Editing a minibinder against a Lactobacillales glycosyltransferase

The target was a glycosyltransferase from Lactobacillales, possibly a single domain of it: MGEGKVHLINNGIDCDKFNFNPETRAKVRKALKVNDKFVVGHVGRFANEKNHSFLIDTFVEIYKEKNNSVLVLAGDGELLDSLKEKVLRLGIKNNVLFLGSRNDINEIMQAMDVFILPSTFEGLGIVAIEAQAVGLPCYVSDRVPEAVGITELVSHVSLKHSPKIWARQVLLDNLSNISRRSYIDEIKKNNYDVNDLSKWMETYYINLGKRNSM

The starting binder was a 92-residue miniprotein: MMSEEEEFREYARSVLEDFISAVERRTKKGMSDGRFGFVYFRSLQALVELAEELGNDKLAKDFERILSLLRQKKRSSAEEASKLAEEILKSI

Predicted complex (target, then binder):
Amino acid sequence: MGEGKVHLINNGIDCDKFNFNPETRAKVRKALKVNDKFVVGHVGRFANEKNHSFLIDTFVEIYKEKNNSVLVLAGDGELLDSLKEKVLRLGIKNNVLFLGSRNDINEIMQAMDVFILPSTFEGLGIVAIEAQAVGLPCYVSDRVPEAVGITELVSHVSLKHSPKIWARQVLLDNLSNISRRSYIDEIKKNNYDVNDLSKWMETYYINLGKRNSM
Amino acid sequence: MMSEEEEFREYARSVLEDFISAVERRTKKGMSDGRFGFVYFRSLQALVELAEELGNDKLAKDFERILSLLRQKKRSSAEEASKLAEEILKSI
């Protein structure tokens, strides 16, 4: 059973925090002033491997077809200024929200309608597991490990395809505004809940106490 | 400049090729049945919608059969879906 414990230590998320709540979604969307918007989102450091320039190009293609779209970027990093300059040059400054580093990612993700992770490299891509937990459809690159796709919310899209192709896939999925729900049960079933590690430790400690009292 | 139909066919080929490869890799890794139900699922849903928009009822039906097999969440069903994807590739 050590393999299950090591997996949870290295790969688990807090399912108590990343549980979808419609009231949380409504509250955060109001706070971000995106109530009537189609929200495209990303969470991550502004680093080369996260491929934010490609993400912005994809968003432009989405915005061309769906004018009520906004891009929400949670994170910080050395590329921030160049990304802001790109957004200005493309004329979409008013449709991109740079939120900075946040410690409430579990709530920010609930405001999103689609999550796009076009990384050129990911160790695991745990942010995509977090997005799945809150019921957020995910479009991740073919360089994100396939193992992250544990629910029907994840689509792997090849980076050999243009931002226009990525945008088309996103737009077709969201024509019907499918109802959002929690996927916590699926996350737990696949052994990604760090709280199961706490339960394992608690059970182990109780069993040690029983042996010692003999 | 690529027509909308040719752009669709190029996208469809790419999705099907990636799907086939992903099923093969998950099979080699000995993944549990549940891990086969979501292989490129949303990309395949998009192909159904695009095929319908282009009036290609046969392809739409074929893609829907792949989705139906994936909903069974079994390795054997995903392998059958992969074989169907190979047949579709020969036709597009």

The site considered here comprised the target's helical residues E146, V148, I165, R168, Q169 and L172, the strand residues Y139, V140 and V154 to H156, and the loop residues G149 to L153, S158, K160, H161 and D173. All structures and binding verdicts below came from computation, not experiment. A script chose the edits, and each trial was built on and compared with the best design so far, called the parent. Edited residues always belong to the binder.

Trial 1. Y11->S + R35->T + A46->F + E53->S changed helix 1, the following loop and two places in helix 2. The starting design could not be placed reliably on the target, so the old residues had no assignable partners. The predicted binding outcome, relative to the parent, was a wash. The variant also lacked a dependable pose, leaving no contacts to interpret, and the starting design remained the parent.

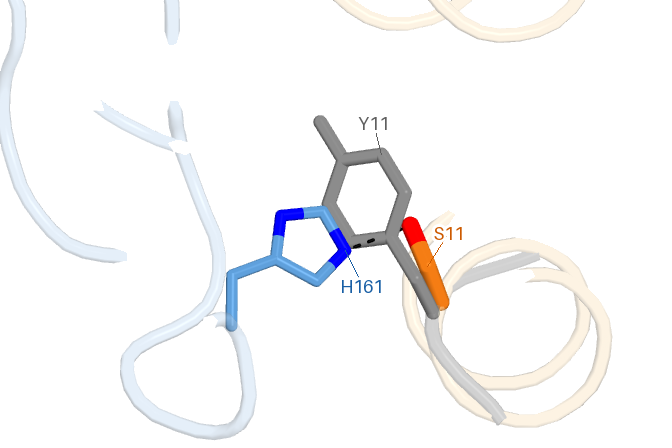
Y11->S near target H161 with the two designs superposed, showing the old side chain in gray, the new one in orange and the target's residues in blue. In every panel, a dashed line is a polar contact in that particular model; a bond that most other predictions lack is treated as absent in the text.

Trial 2. Y11->F + F38->L + F41->V + R42->I removed a hydroxyl from helix 1, two aromatic rings from the loop and helix 2, and a positive charge from helix 2. Again the old residues had no known partners. These edits were predicted to make the binder bind worse, and were dropped. With neither design convincingly docked, the contacts offered no explanation.

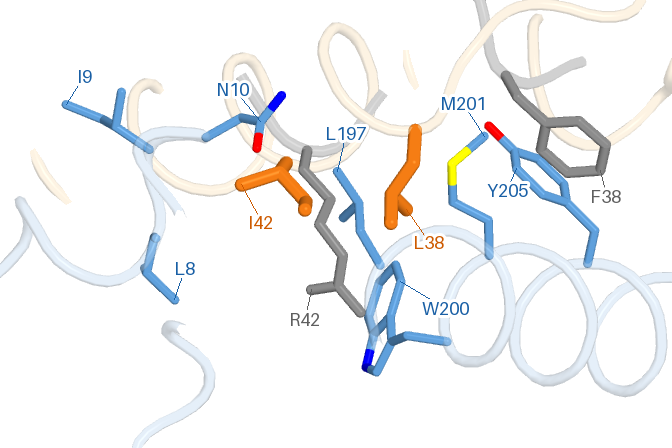
R42->I and F38->L, with the designs superposed, beside target L8, I9, N10, L197, W200, M201 and Y205.

Trial 3. V39->M replaced a short, branched loop residue, still without an assignable partner, with a longer and more flexible one. The predicted consequence for complex formation was a large gain, and this became the parent. The binder now had a defined pose, yet M39 made no steady contact with the target. The gain belonged to this one edit, but direct contacts did not explain it; perhaps methionine let the loop adopt a shape better suited to docking.

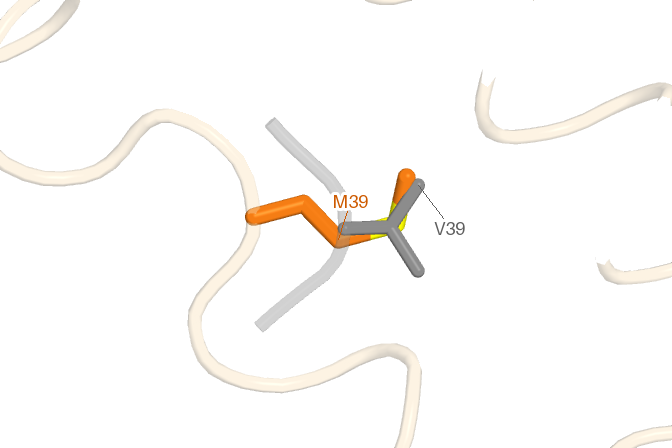
V39->M, with no target residue close enough to be drawn.

Trial 4. R35->K + E49->R altered the loop and helix 2. R35 had hydrogen-bonded to the backbone of target A147 and packed against I150, while E49 only grazed target L175. Computationally, the variant bound less favorably than the parent. K35 merely brushed target I150 and N190, and binder F38 lost its packing against I150. R49 packed against target L175 and hydrogen-bonded to its backbone, and binder R26, F41 and R42 picked up contacts too. These may not have made up for the loosened hold around target I150, though the two edits could not be separated.

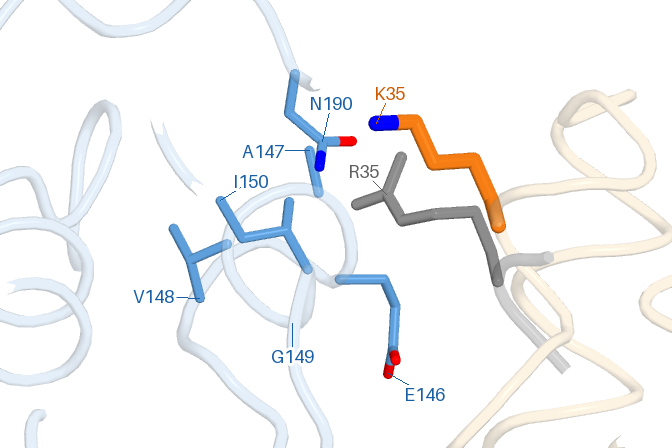
R35->K beside target E146 to I150 and N190.

Trial 5. S14->D + F38->W added a charge to helix 1 and a larger ring to the loop. S14 had rested against target H161, and F38 against target I150, T151 and E152. The predicted outcome against the parent was a large loss. No reliable pose remained, so either the carboxylate or the bulkier ring, or both, could have disturbed the fit.

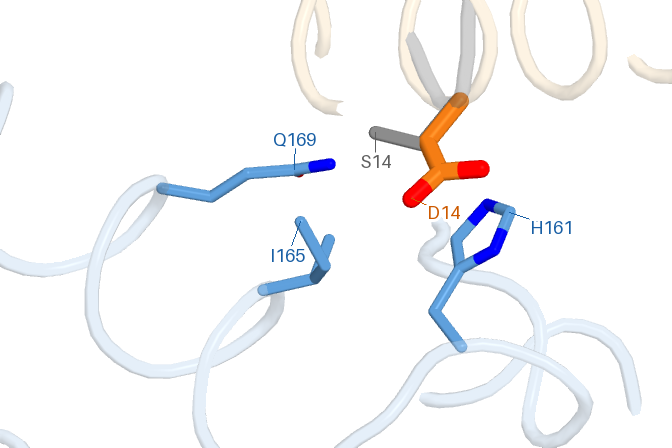
S14->D, with the designs superposed, near target H161, I165 and Q169.

Trial 6. E17->R reversed the charge of a helix 1 residue that only lightly touched target K160 and H161. The edit was predicted to make binding much worse, and the binder no longer docked convincingly. Electrostatics was a plausible cause: glutamate can complement a nearby lysine without packing tightly, whereas arginine would repel it.

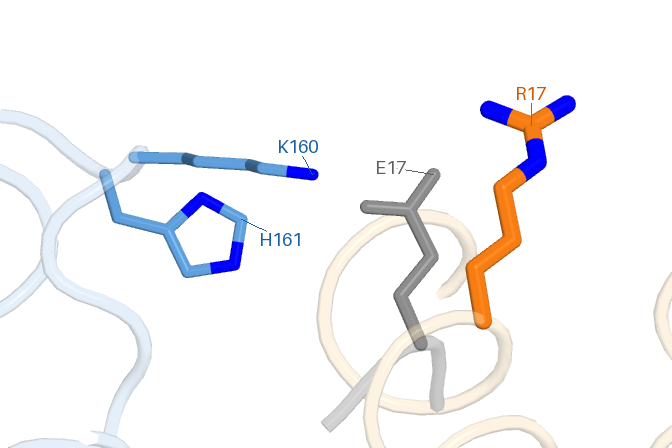
E17->R beside target K160 and H161.

Trial 7. E10->N + D18->S + R25->L + R35->K changed four charged residues in contact with the target. In helix 1, E10 had packed against target I165, D18 had lain against V157 and hydrogen-bonded to H161 and the S158 backbone, and R25 had formed a salt bridge with E146. In the loop, R35 had held target A147 and I150. For complex formation, the prediction was a large loss, with no dependable pose. Leucine cannot form a salt bridge and serine has less reach than aspartate, so several polar anchors probably went at once, but no single edit could be blamed.

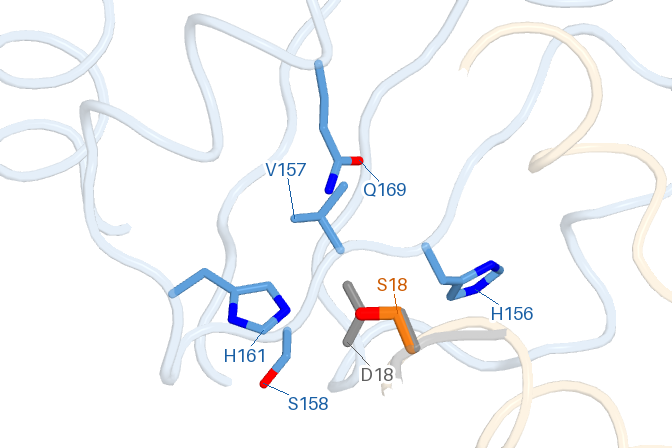
D18->S, with the designs superposed, near target H156, V157, S158, H161 and Q169.

Trial 8. D18->Y changed only the helix 1 aspartate that engaged target V157, S158 and H161. In the calculation, this binder compared very unfavorably with the parent and had no trustworthy pose. A compact carboxylate is well suited to accepting hydrogen bonds from a backbone and a histidine. Tyrosine probably could not reproduce that geometry, and its ring may also have crowded the target loop.

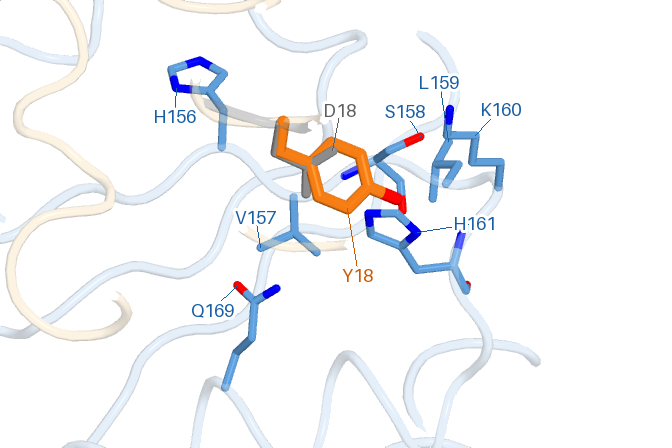
D18->Y, with the designs superposed, near target H156 to H161 and Q169.

Trial 9. F38->W + R71->K enlarged the loop residue lying against target I150, T151 and E152, and swapped a helix 3 residue that had no stable target contact. The predicted binding outcome was a loss. The pose shifted, and W38 found no steady partner. Binder Y11 moved from target R168 and L172 to I165 and Q169, S14 gained a hydrogen bond to H161, and E10 left I165. Forfeiting the phenylalanine's packing was the likelier cause, although an indirect effect of K71 could not be excluded.

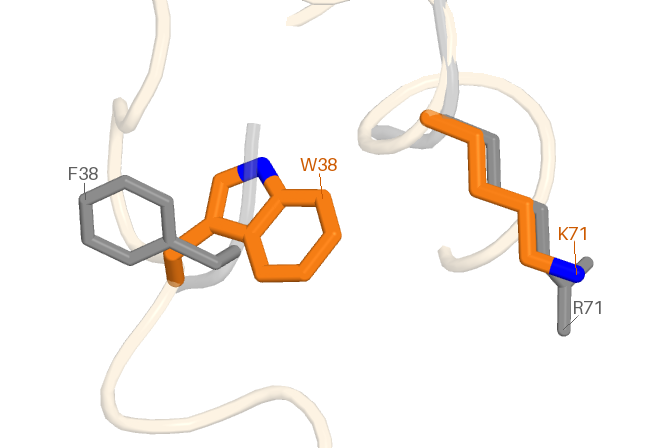
F38->W and R71->K, with the designs superposed and no target residue close enough to be drawn.

Trial 10. T27->I + A46->L made two positions more hydrophobic. T27, in helix 1, had no lasting target contact, while A46, in helix 2, touched target L172. The pair was predicted to make the binder bind much better, and both edits were carried forward. The pose shifted, with L46 now lying against target I165, R168, Q169 and L172. Binder Y11 packed against H161 and I165 and hydrogen-bonded to Q169, while its contact with R168, the E7 salt bridge to R168 and the E10 contact with I165 disappeared. Leucine plausibly filled a patch of aliphatic side chains and polar residues' stems that alanine could hardly reach. I27 stayed off the interface but may have contributed through the binder's fold.

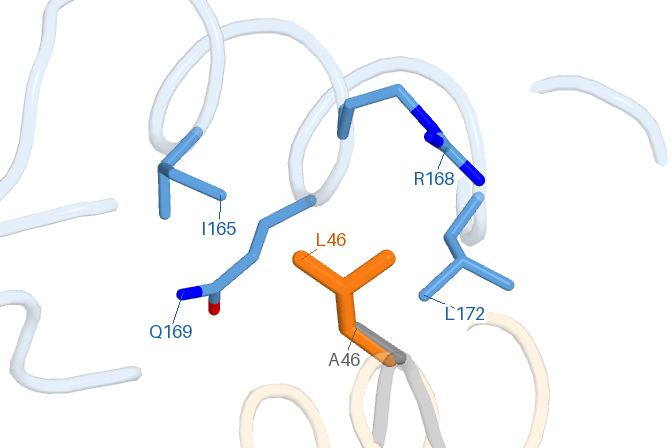
A46->L, with the designs superposed, beside target I165, R168, Q169 and L172.

Trial 11. S14->D + F38->W was applied to the new parent, in which S14 hydrogen-bonded to target H161 and F38 only skimmed V154. The modelled consequence for complex formation was a large loss. D14 kept the hydrogen bond and packed against H161, W38 lay against target E152 and bonded to its backbone, and binder E7 reached S162. However, binder R25 lost its salt bridge to target E146, and M39, which in this parent packed against E146 and G149, lost both contacts. Local additions apparently came at the expense of the grip around E146.

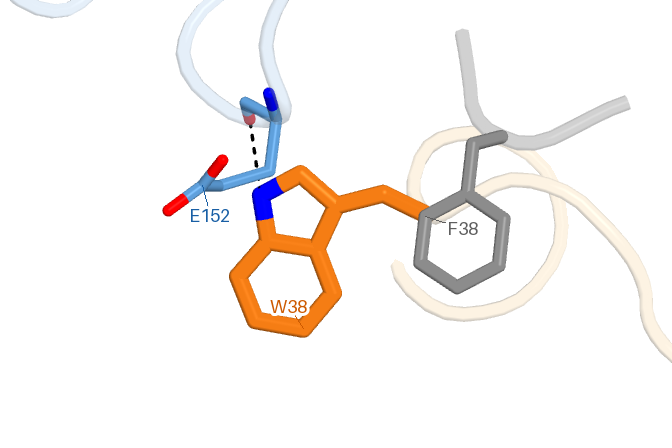
F38->W beside target E152.

Trial 12. L46->I + E49->D made two conservative changes in helix 2. L46 had covered target I165, R168, Q169 and L172, and E49 had formed a salt bridge with R168 while touching L172. Computationally, the variant bound far less favorably than the parent, and no credible pose survived. Isoleucine branches closer to the backbone and aspartate is a methylene shorter, so either may have failed to reach its partners.

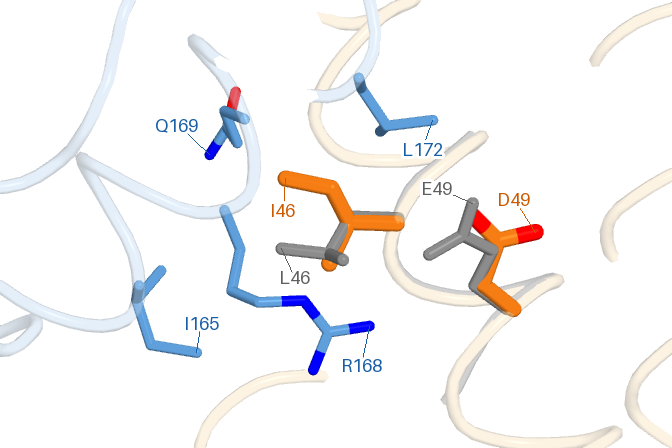
L46->I and E49->D, with the designs superposed, near target I165, R168, Q169 and L172.

Trial 13. A22->R + E49->D lengthened a helix 1 residue that just grazed target E146 and shortened the glutamate paired with target R168. The predicted outcome relative to the parent was a large loss. R22 packed against E146 and formed a salt bridge with it, but D49 lost R168 and barely reached L172. Binder F38 and Q45 gained some packing, while M39 lost target V154 and its backbone-to-backbone hydrogen bond with H156, and Y40 left H156. The new ion pair probably could not repay the loss of both the R168 bridge and the hold on the strand.

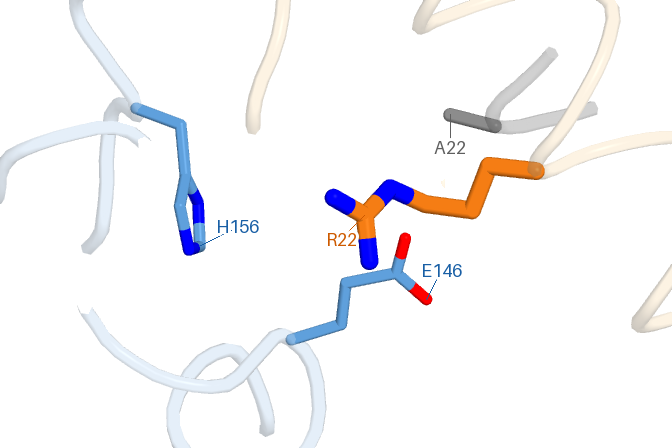
A22->R beside target E146 and H156.

Trial 14. A22->D + Y40->L placed an acid at the helix 1 position next to target E146 and removed the loop aromatic that lay against target H156. These edits were predicted to make binding much worse. D22 sat close to the like charge of E146, L40 had no steady partner, and binder M39 lost target G149, V154 and the backbone bond to H156. Binder S14 and D18 did engage target K160, and R26 paired with E146. Charge repulsion and release of the strand were both plausible causes.

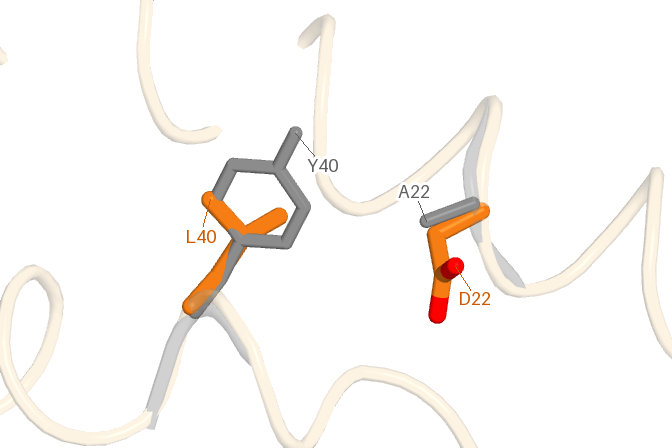
A22->D and Y40->L, with the designs superposed and no target residue close enough to be drawn.

Trial 15. Y40->F + L50->Y removed the hydroxyl from the loop residue against target H156 and enlarged a helix 2 residue that scarcely touched target R168. The predicted effect on complex formation was a large loss. F40 still packed against H156, Y50 lay against target I165 and R168 and hydrogen-bonded to the latter, and binder S43 bonded to the H156 backbone. But binder L46 lost I165 and Q169, and M39 lost E146. The tyrosine may have displaced its neighbor L46, although the missing hydroxyl at position 40 could also have mattered.

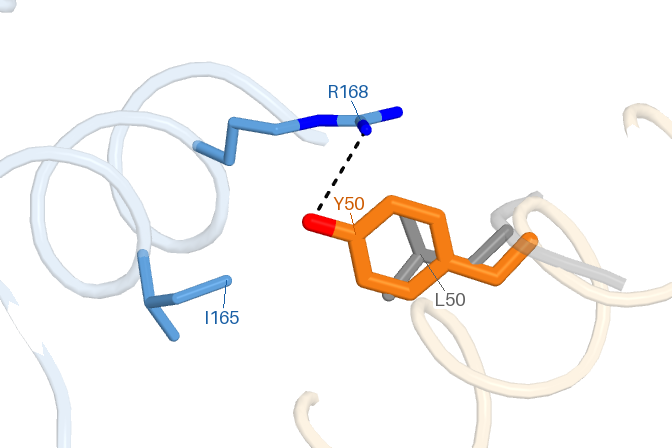
L50->Y beside target I165 and R168.

Trial 16. M2->K + R26->K + F38->W + S43->P touched the N-terminus, helix 1, the loop and helix 2. M2 had no steady partner, R26 and F38 only brushed target G149 and V154 respectively, and S43 hydrogen-bonded to target Q169. Computationally, this binder compared favorably with the parent, and all four edits were kept. Neither lysine made a stable contact, W38 packed against target E152, and P43 against Q169. Binder M39 added target S155, Y40 gained a hydrogen bond to H156, and the R42 backbone bonded to Q169, while L46 let go of I165. Proline, often tolerated near the start of a helix, may have steadied the adjoining loop, but no edit was isolated. W38 had also appeared in three predicted losses, so its value probably depended on context.

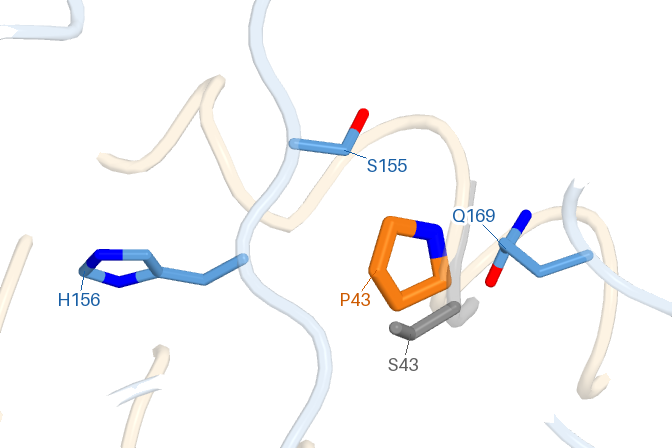
S43->P beside target S155, H156 and Q169.

The design from trial 16 was the best overall, with a confidently modelled interface and far better predicted binding than the start: MKSEEEEFREYARSVLEDFISAVERKIKKGMSDGRFGWMYFRPLQLLVELAEELGNDKLAKDFERILSLLRQKKRSSAEEASKLAEEILKSI

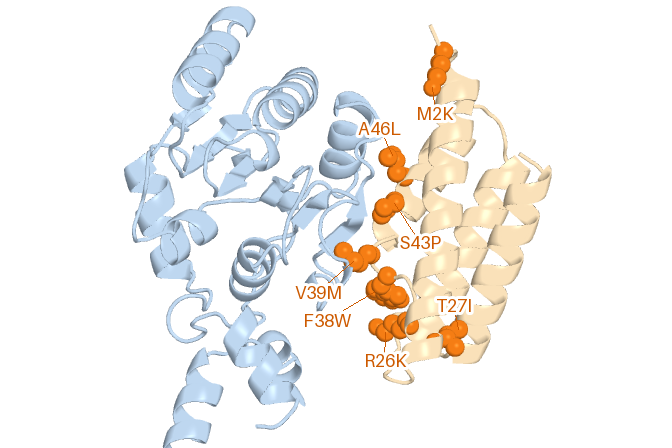
The whole final complex, with the target in pale blue, the binder in pale orange and the side chains that differ from the start as orange spheres.

For this target, the predictions favored a binder loop held along the V154 to H156 strand. In the final model, binder M39 spread its flexible, nonpolar side chain over target E146, G149 and that strand, and paired its backbone with H156. Binder Y40 offered H156 both a ring and a hydrogen bond, while W38 rested on target E152. On the target's neighboring helix, the predictions favored leucine at binder position 46, against R168 and Q169, flanked by P43 on Q169 and by Y11, which packed against H161 and I165 and hydrogen-bonded to Q169. The small, polar binder S14 also bonded to H161.

Around this core, the models favored long, complementary charges: binder R25 with target E146, binder R42 with target D173 (also engaging Y139 and the E152 backbone), and binder E49 and E53 with target R168. The single edits argued against arginine at binder position 17 and tyrosine at 18, where the original acids did better in the earlier pose. The combined edits argued, less directly, against aspartate at 14 or 49, isoleucine at 46, a charge at 22, leucine at 40 and a bulky ring at 50. New contacts were generally not predicted to help when they cost M39 its hold on the target.